Scientist: The target is a winged helix-turn-helix DNA-binding protein from Halobacteria, possibly just one domain. The site is its largely helical C-terminal region.

Target: MSVTSKVAHELNDADKLILDELAEGRNLSQNLANELGYSRQYIHNRLQMLKAADYVKNVGGGLYELVDDPRGGDVGERQDELDQLRDRIVELEERIDEAFEAAEATVEAIENVNGDDAHERAKEVVTALKEEVDE

Starting minibinder: MSEEERKVLIKAMRKAKKILRKIKKGDISIDELEEMFLEIYEKIEGKVDNIITPETYEFLKNIEDVLIEFYEAAKKYLKEKRRLVDELKSISS

This is the structural model for those sequences.
């Protein structure tokens, strides 16, 4: 399946650093400016853009909180696990397709009265079904 | 190899292909896999036991051995796929 990934475009380097700091906890805009080495006005402008996009929110007094990290979501580590499992399932489905093709080749070899070829094709069905670690 | 023996083997392989399709679709349990395999195996084993021609015996014995390996590999594949799907569900929910 071909899927166009949603990528966080329009985030500049400062935006990424702000999101990184807010992932560690709520933070004041003044402190973000000091820690990241930007002017207070620049950080304010970036926070207003991130807030308008619903990535952060002001919880009062210039204290900001991460709402939605567009780069990896709220459970990036969990998403990596899901992606790994999906990849393993796709690999299994590729193996079953290979096994089916080998089975078709086995039938053809039998129809052509080619016993050595039929035996070899039949073994390929088994090989395709086995996990890589097993061989 | 006789035409009759070839027809039995082709029928067995077509049933093996059906097993593979069912595994891919998730439409088969371990019990069903075993039942379908035994139907194939018993037909092949019966032919092997009645053959006295060395060339045909060797070929059919080789195919019988591969069918046993196929059953074991298919069973492991099905168990692994079920495990991965279950793990995926537990993480995603």
């Amino acid at each position: 399946m071909s899927v166009t990934s949603k990528v966080a475009h329009e985030l500049n380097d400062a935006d990424k650093l702000i999101l990184d700091e807010l992932a560690e906890g709520r933070n004041l805009s003044q402190n973000l400016a000091n820690e990241l080495g930007y002017s207070r006005q620049y950080i304010h402008n970036r926070l207003q853009m991130l807030k308008a996009a619903d990535y952060v929110k002001n919880v009062g007094g210039g204290l900001y909180e991460l709402v939605d990290d567009p780069r990896g979501g709220d459970v990036g580590e969990r998403q990596d696990e899901l992606d790994q499992l999906r990849d393993r399932i796709v690999e299994l489905e590729e193996r079953i397709d290979e096994a089916f093709e080998a089975a078709e080749a086995t039938v053809e070899a039998i129809e052509n009265v080619n016993g050595d070829d039929a035996h070899e094709r039949a073994k390929e069905v088994v090989t395709a079904l086995k996990e890589e670690v097993d061989e | 190899m006789s035409e009759e023996e070839r027809k039995v083997l082709i029928k067995a392989m077509r049933k093996a292909k059906k097993i593979l399709r069912k595994i891919k679709k998730g439409d088969i349990s371990i019990d069903e896999l075993e039942e379908m395999f035994l139907e194939i195996y018993e037909k092949i084993e019966g032919k092997v036991d009645n053959i006295i021609t060395p060339e045909t015996y060797e070929f059919l014995k080789n195919i019988e051995d591969v069918l046993i390996e196929f059953y074991e590999a298919a069973k492991k594949y099905l168990k692994e796929k079920r495990r991965l799907v279950d793990e995926l569900k537990s993480i995603s929910s």

Colleague: The binder faces it with helices 1 and 3. All structures and changes in binding here are computed, not measured.

Scientist: In helix 1, binder Arg6 touches target Ile110 and Val113, and binder Leu20 touches target Ile96, Ala99, Phe100 and Leu129. Would R6E with L20S mature affinity?

Colleague: No, predicted affinity erodes sharply, and no reliable pose emerges. Serine may leave that hydrophobic patch unfilled, though the charge reversal could contribute.

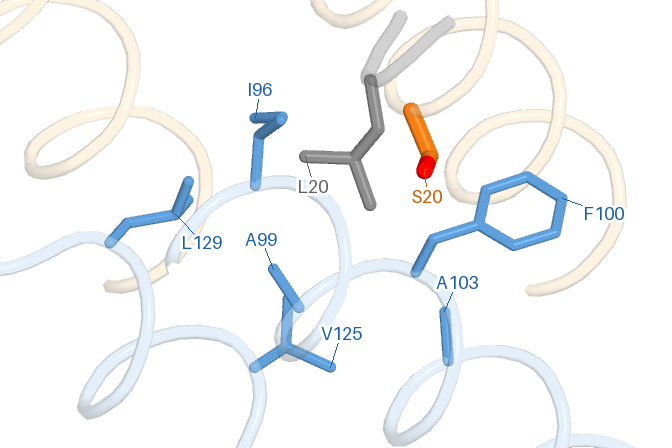
L20S on the parent pose near Ile96, Phe100 and Leu129, with the old side chain gray, the new orange and target residues blue. Each close-up shows one of several predicted models, with close polar atoms joined by dashes; the text counts only contacts that most of the models share.

Scientist: Met13 meets target Ala103, Thr106 and Val107; helix 3's Ser92 grazes target Arg78 and Leu82. Do M13D and S92D affect binding?

Colleague: Yes, they greatly weaken predicted binding, leaving the pose uncertain. Burying aspartate against a mostly nonpolar surface is probably costly.

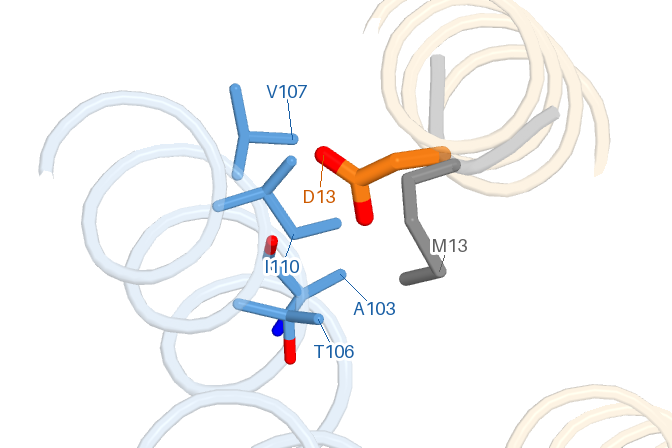
M13D on the parent pose, near Ala103, Thr106 and Val107.

Scientist: In helix 3, Glu69 touches target Val126, and Glu87 target Leu85. Do E69F and E87L push affinity up or down?

Colleague: Far down, in the prediction, with no dependable pose. Hydrophobic neighbors would seem to suit both, so the contacts don't explain it.

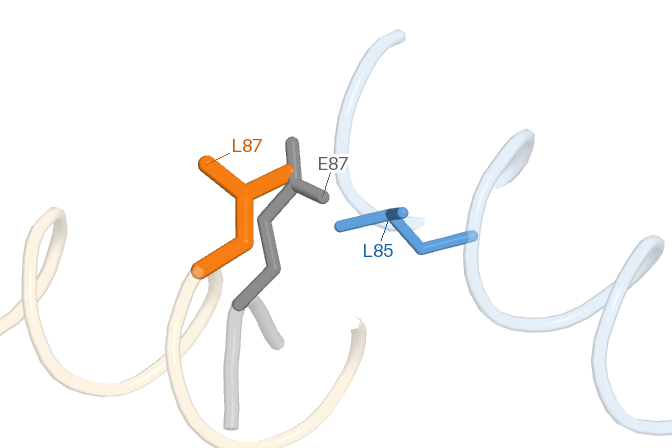
E87L on the parent pose, beside Leu85.

Scientist: Glu80 forms a salt bridge with target Arg88 but sits near target Glu131; Leu88 contacts target Leu82 and Leu85. Do E80Y and L88M reduce affinity?

Colleague: Yes, predicted affinity plunges, and the binder finds no clear placement. Losing the salt bridge may be responsible.

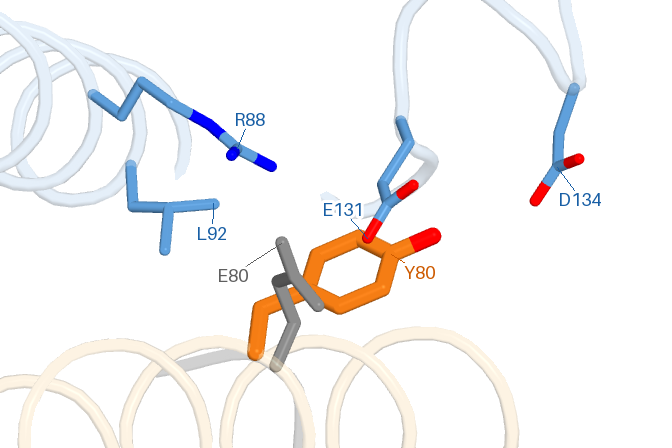
E80Y on the parent pose, near Arg88 and Glu131.

Scientist: Would A74Q with E80M mature affinity? Ala74 brushes target Leu129, and Glu80 makes that bridge.

Colleague: No, predicted affinity erodes. The binder sits differently, with Met80 against target Glu81 and Leu82, and Gln74 grazing target Ile89. The bridge may help set the alignment.

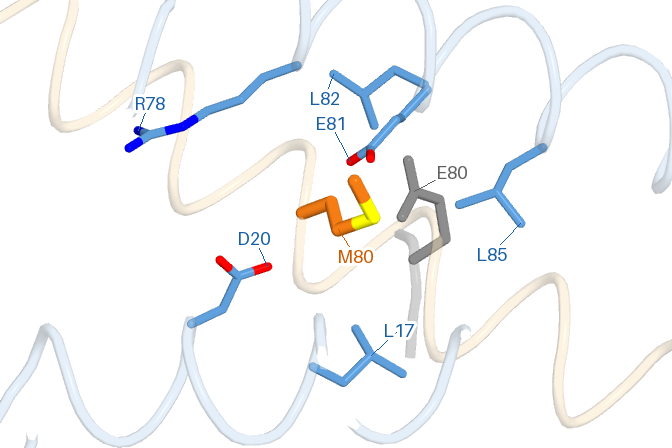
E80M near Glu81 and Leu82, with the parent laid onto the new pose.

Scientist: Do R6Y and E69V change anything? The old residues touch target Ile110 and Val113, and Val126, respectively.

Colleague: Yes, modelled binding is much weaker. Both keep their partners, while binder Met13 loses target Val107 and binder Ile91 gains target Glu81. That hardly explains the drop.

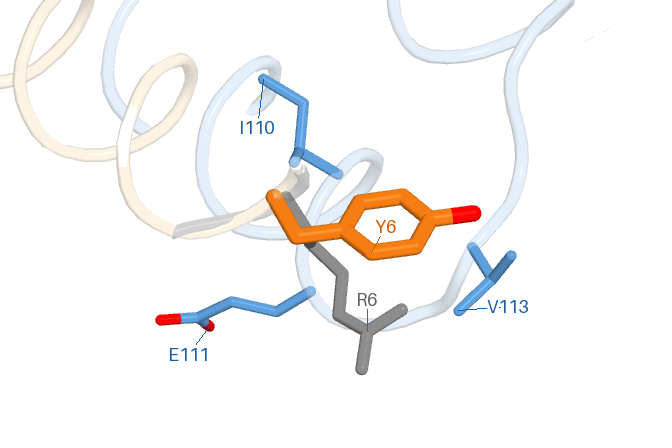
R6Y beside Ile110 and Val113.

Scientist: And R6Y with L20I, changing that arginine and the leucine on the target's Phe100 patch: up or down?

Colleague: Steeply down, as computed. The pose shifts: Tyr6 meets target Thr106, Ile110 and Ala122, while Ile20 reaches only target Glu93 and Ile96. Tyrosine features in both drops, so its ring may fit poorly.

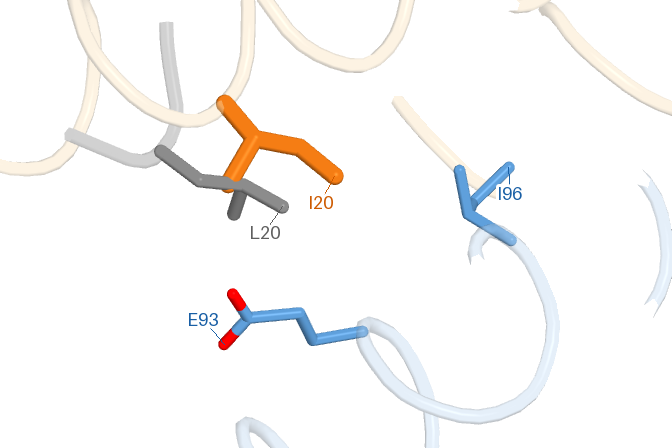
L20I near Glu93 and Ile96, with the parent laid onto the new pose.

Scientist: Helix 3's Asn62 rests on target His119, and Glu80 pairs with target Arg88. Do N62Q and E80I reduce affinity?

Colleague: Yes, predicted affinity falls heavily. Gln62 hydrogen-bonds to His119, and Ile80 meets target Leu85, Arg88 and Ile89, but the pose shifts and helix 1 loses contacts. Every variant lacking Glu80 has suffered, suggesting its charge matters.

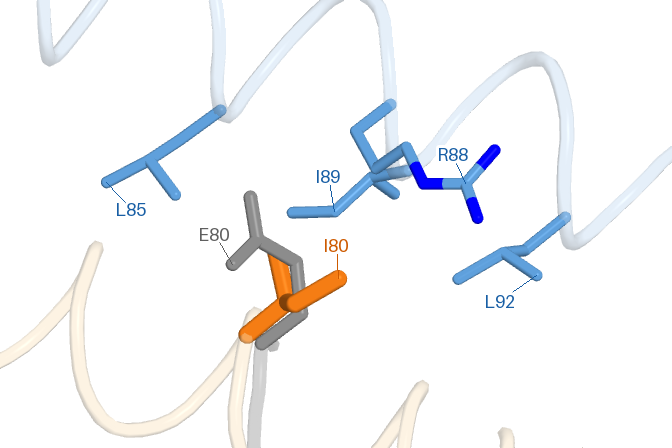
E80I near Leu85, Arg88 and Ile89, with the parent laid onto the new pose.

Scientist: Helix 3's Phe59 lies on target Gly115 and Ala118, and Leu88 on target Leu82 and Leu85. Would F59W with L88Y mature affinity?

Colleague: Yes, predicted affinity improves, and this variant becomes the parent sequence. Trp59 spans target Ile110, Val113, Asn114 and Gly115, plausibly because its larger ring covers more of the loop. Tyr88 keeps both leucines and hydrogen-bonds to target Arg86. Either could drive the gain.

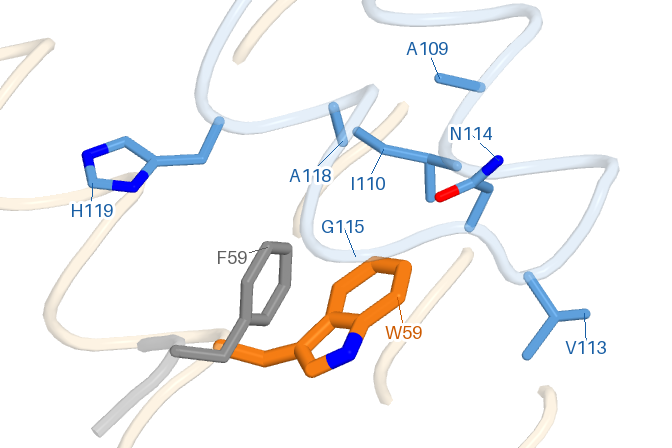
F59W near Ile110, Val113, Asn114 and Gly115.

Scientist: Arg21 touches target Phe100. Ile91, late in helix 3, touches target Arg78, Glu81 and Leu82, with a backbone hydrogen bond to Arg78. Do R21M and I91R affect binding?

Colleague: Not really, they're predicted to be neutral, so the parent sequence stays. Met21 keeps Phe100. Arg91 retains the backbone bond and forms a salt bridge with Glu81, perhaps offsetting lost packing.

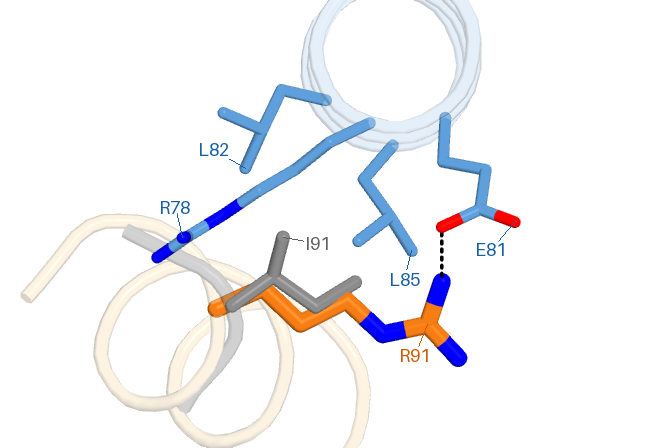
I91R near Arg78, Glu81 and Leu82.

Scientist: Ile63 contacts target Ala118, and Ile91 sits as before. Which way do I63L and I91L push affinity?

Colleague: Down, computationally. Leu63 has no consistent partner, and Leu91 keeps only target Leu82. Side-chain branching seems to matter even at equal size.

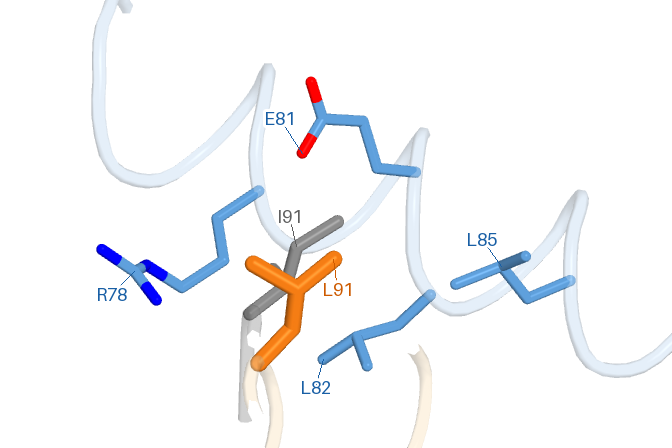
I91L near Arg78, Glu81 and Leu82.

Scientist: Tyr88 holds target Leu82, Leu85 and Arg86, and Ile91 lies by target Arg78. Do Y88E and I91K reduce affinity?

Colleague: Yes, expected affinity drops drastically, without a trustworthy pose. Since arginine is tolerated at 91, the likelier cause is glutamate against those leucines.

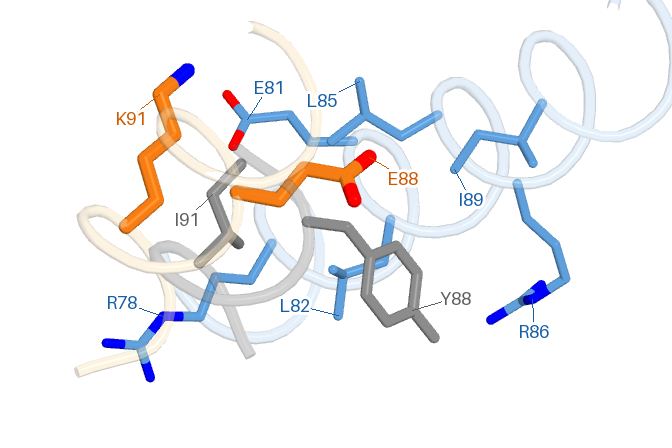
Y88E and I91K on the parent pose, near Glu81, Leu82, Leu85 and Arg86.

Scientist: Would R6M with L20I mature affinity? Arg6 covers target Ile110 and Val113, and Leu20 the Phe100 patch.

Colleague: No, predicted affinity stays flat, and neither is kept. Met6 preserves both contacts; Ile20 loses only target Leu129. This further implicates Tyr6 in the earlier L20I variant, although the parent sequence differs.

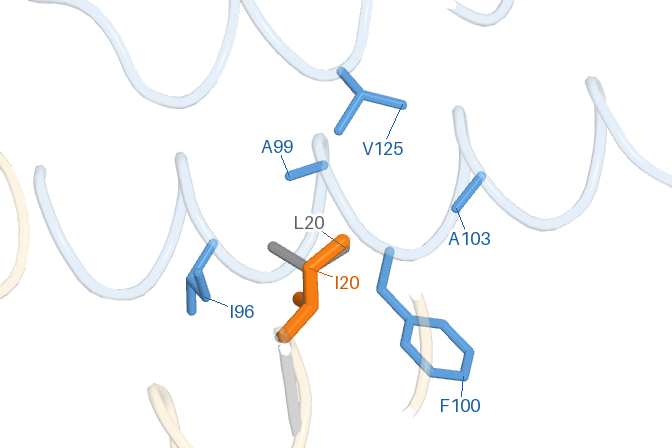
L20I near Ile96, Ala99 and Phe100, with the parent laid onto the new pose.

Scientist: Ala74 just reaches target Leu129, and Glu87 touches target Leu85. Do A74L and E87Q alter binding?

Colleague: Yes, they weaken it in the model. Gln87 keeps Leu85. Leu74 presses on Leu129, but binder Leu20 and Tyr77 lose that contact, suggesting crowding.

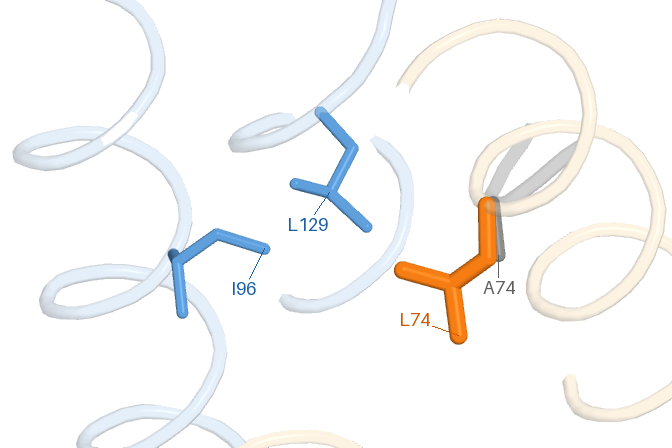
A74L near Ile96 and Leu129.

Scientist: Trp59 covers the target's Asn114 loop, and Ser92 now touches target Leu82. W59R with S92Q: up or down?

Colleague: The prediction is far down. Gln92 makes a backbone hydrogen bond to target Arg78, but Arg59 merely skims target His119. Losing the ring probably loosens this end.

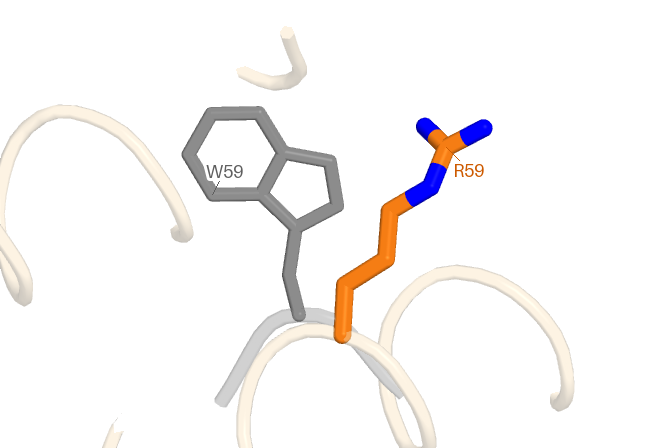
W59R, with the parent laid onto the new pose and no target residue close enough to draw.

Scientist: Arg6 touches target Ile110 and Val113. Helix 3's Tyr77 touches target Leu92, Ile96 and Leu129, hydrogen-bonding to Leu92's backbone. Do R6Q and Y77M reduce affinity?

Colleague: No, predicted affinity increases, and both are kept. Gln6 hydrogen-bonds to Ile110's backbone. Met77 gives up tyrosine's bond but keeps the packing and adds target Arg95, perhaps through flexibility. Their contributions can't be separated.

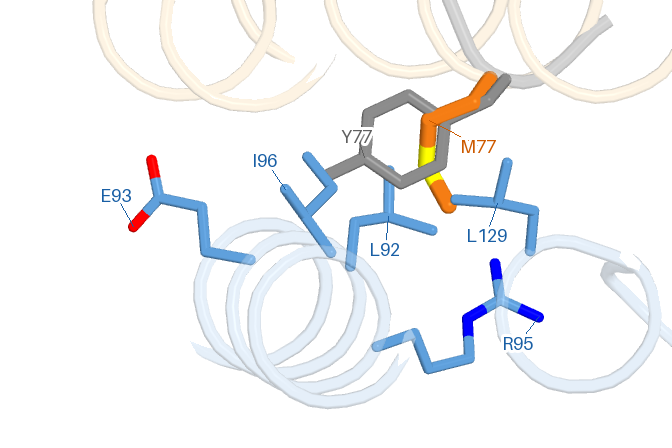
Y77M near Leu92, Arg95, Ile96 and Leu129.

Scientist: Which design is best overall?

Colleague: That one, carrying R6Q, F59W, Y77M and L88Y. Its predicted binding far exceeds the starting design's.

Final sequence: MSEEEQKVLIKAMRKAKKILRKIKKGDISIDELEEMFLEIYEKIEGKVDNIITPETYEWLKNIEDVLIEFYEAAKKMLKEKRRLVDEYKSISS

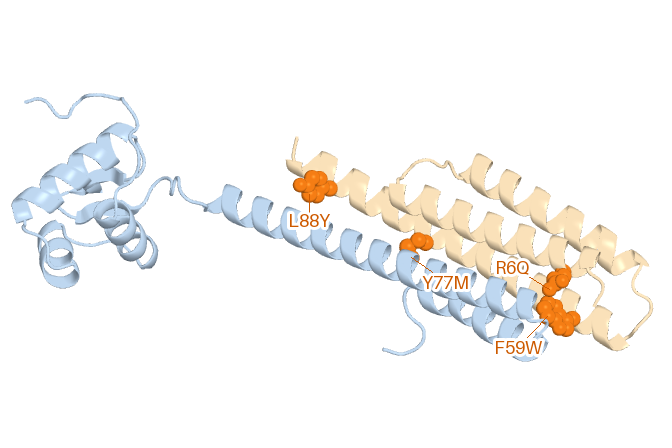
The final complex, target pale blue and binder pale orange, with changed side chains as orange spheres.

Scientist: What does this target want from a binder?

Colleague: The predictions favor nonpolar side chains at binder positions 13, 20, 63 and 77, along the target's helices. They favor large aromatics toward the ends: Trp59 by the target's Asn114 loop, and Tyr88 against its Leu82, Leu85 and Arg86. Glu80 pairing with target Arg88, a small residue at 74 and glutamine at 6 also look suitable.

They disfavor acids at 13 or 88, serine at 20, arginine at 59, tyrosine or glutamate at 6, and hydrophobic replacements for Glu69 or Glu80. Because every variant changes two positions, each preference remains an inference.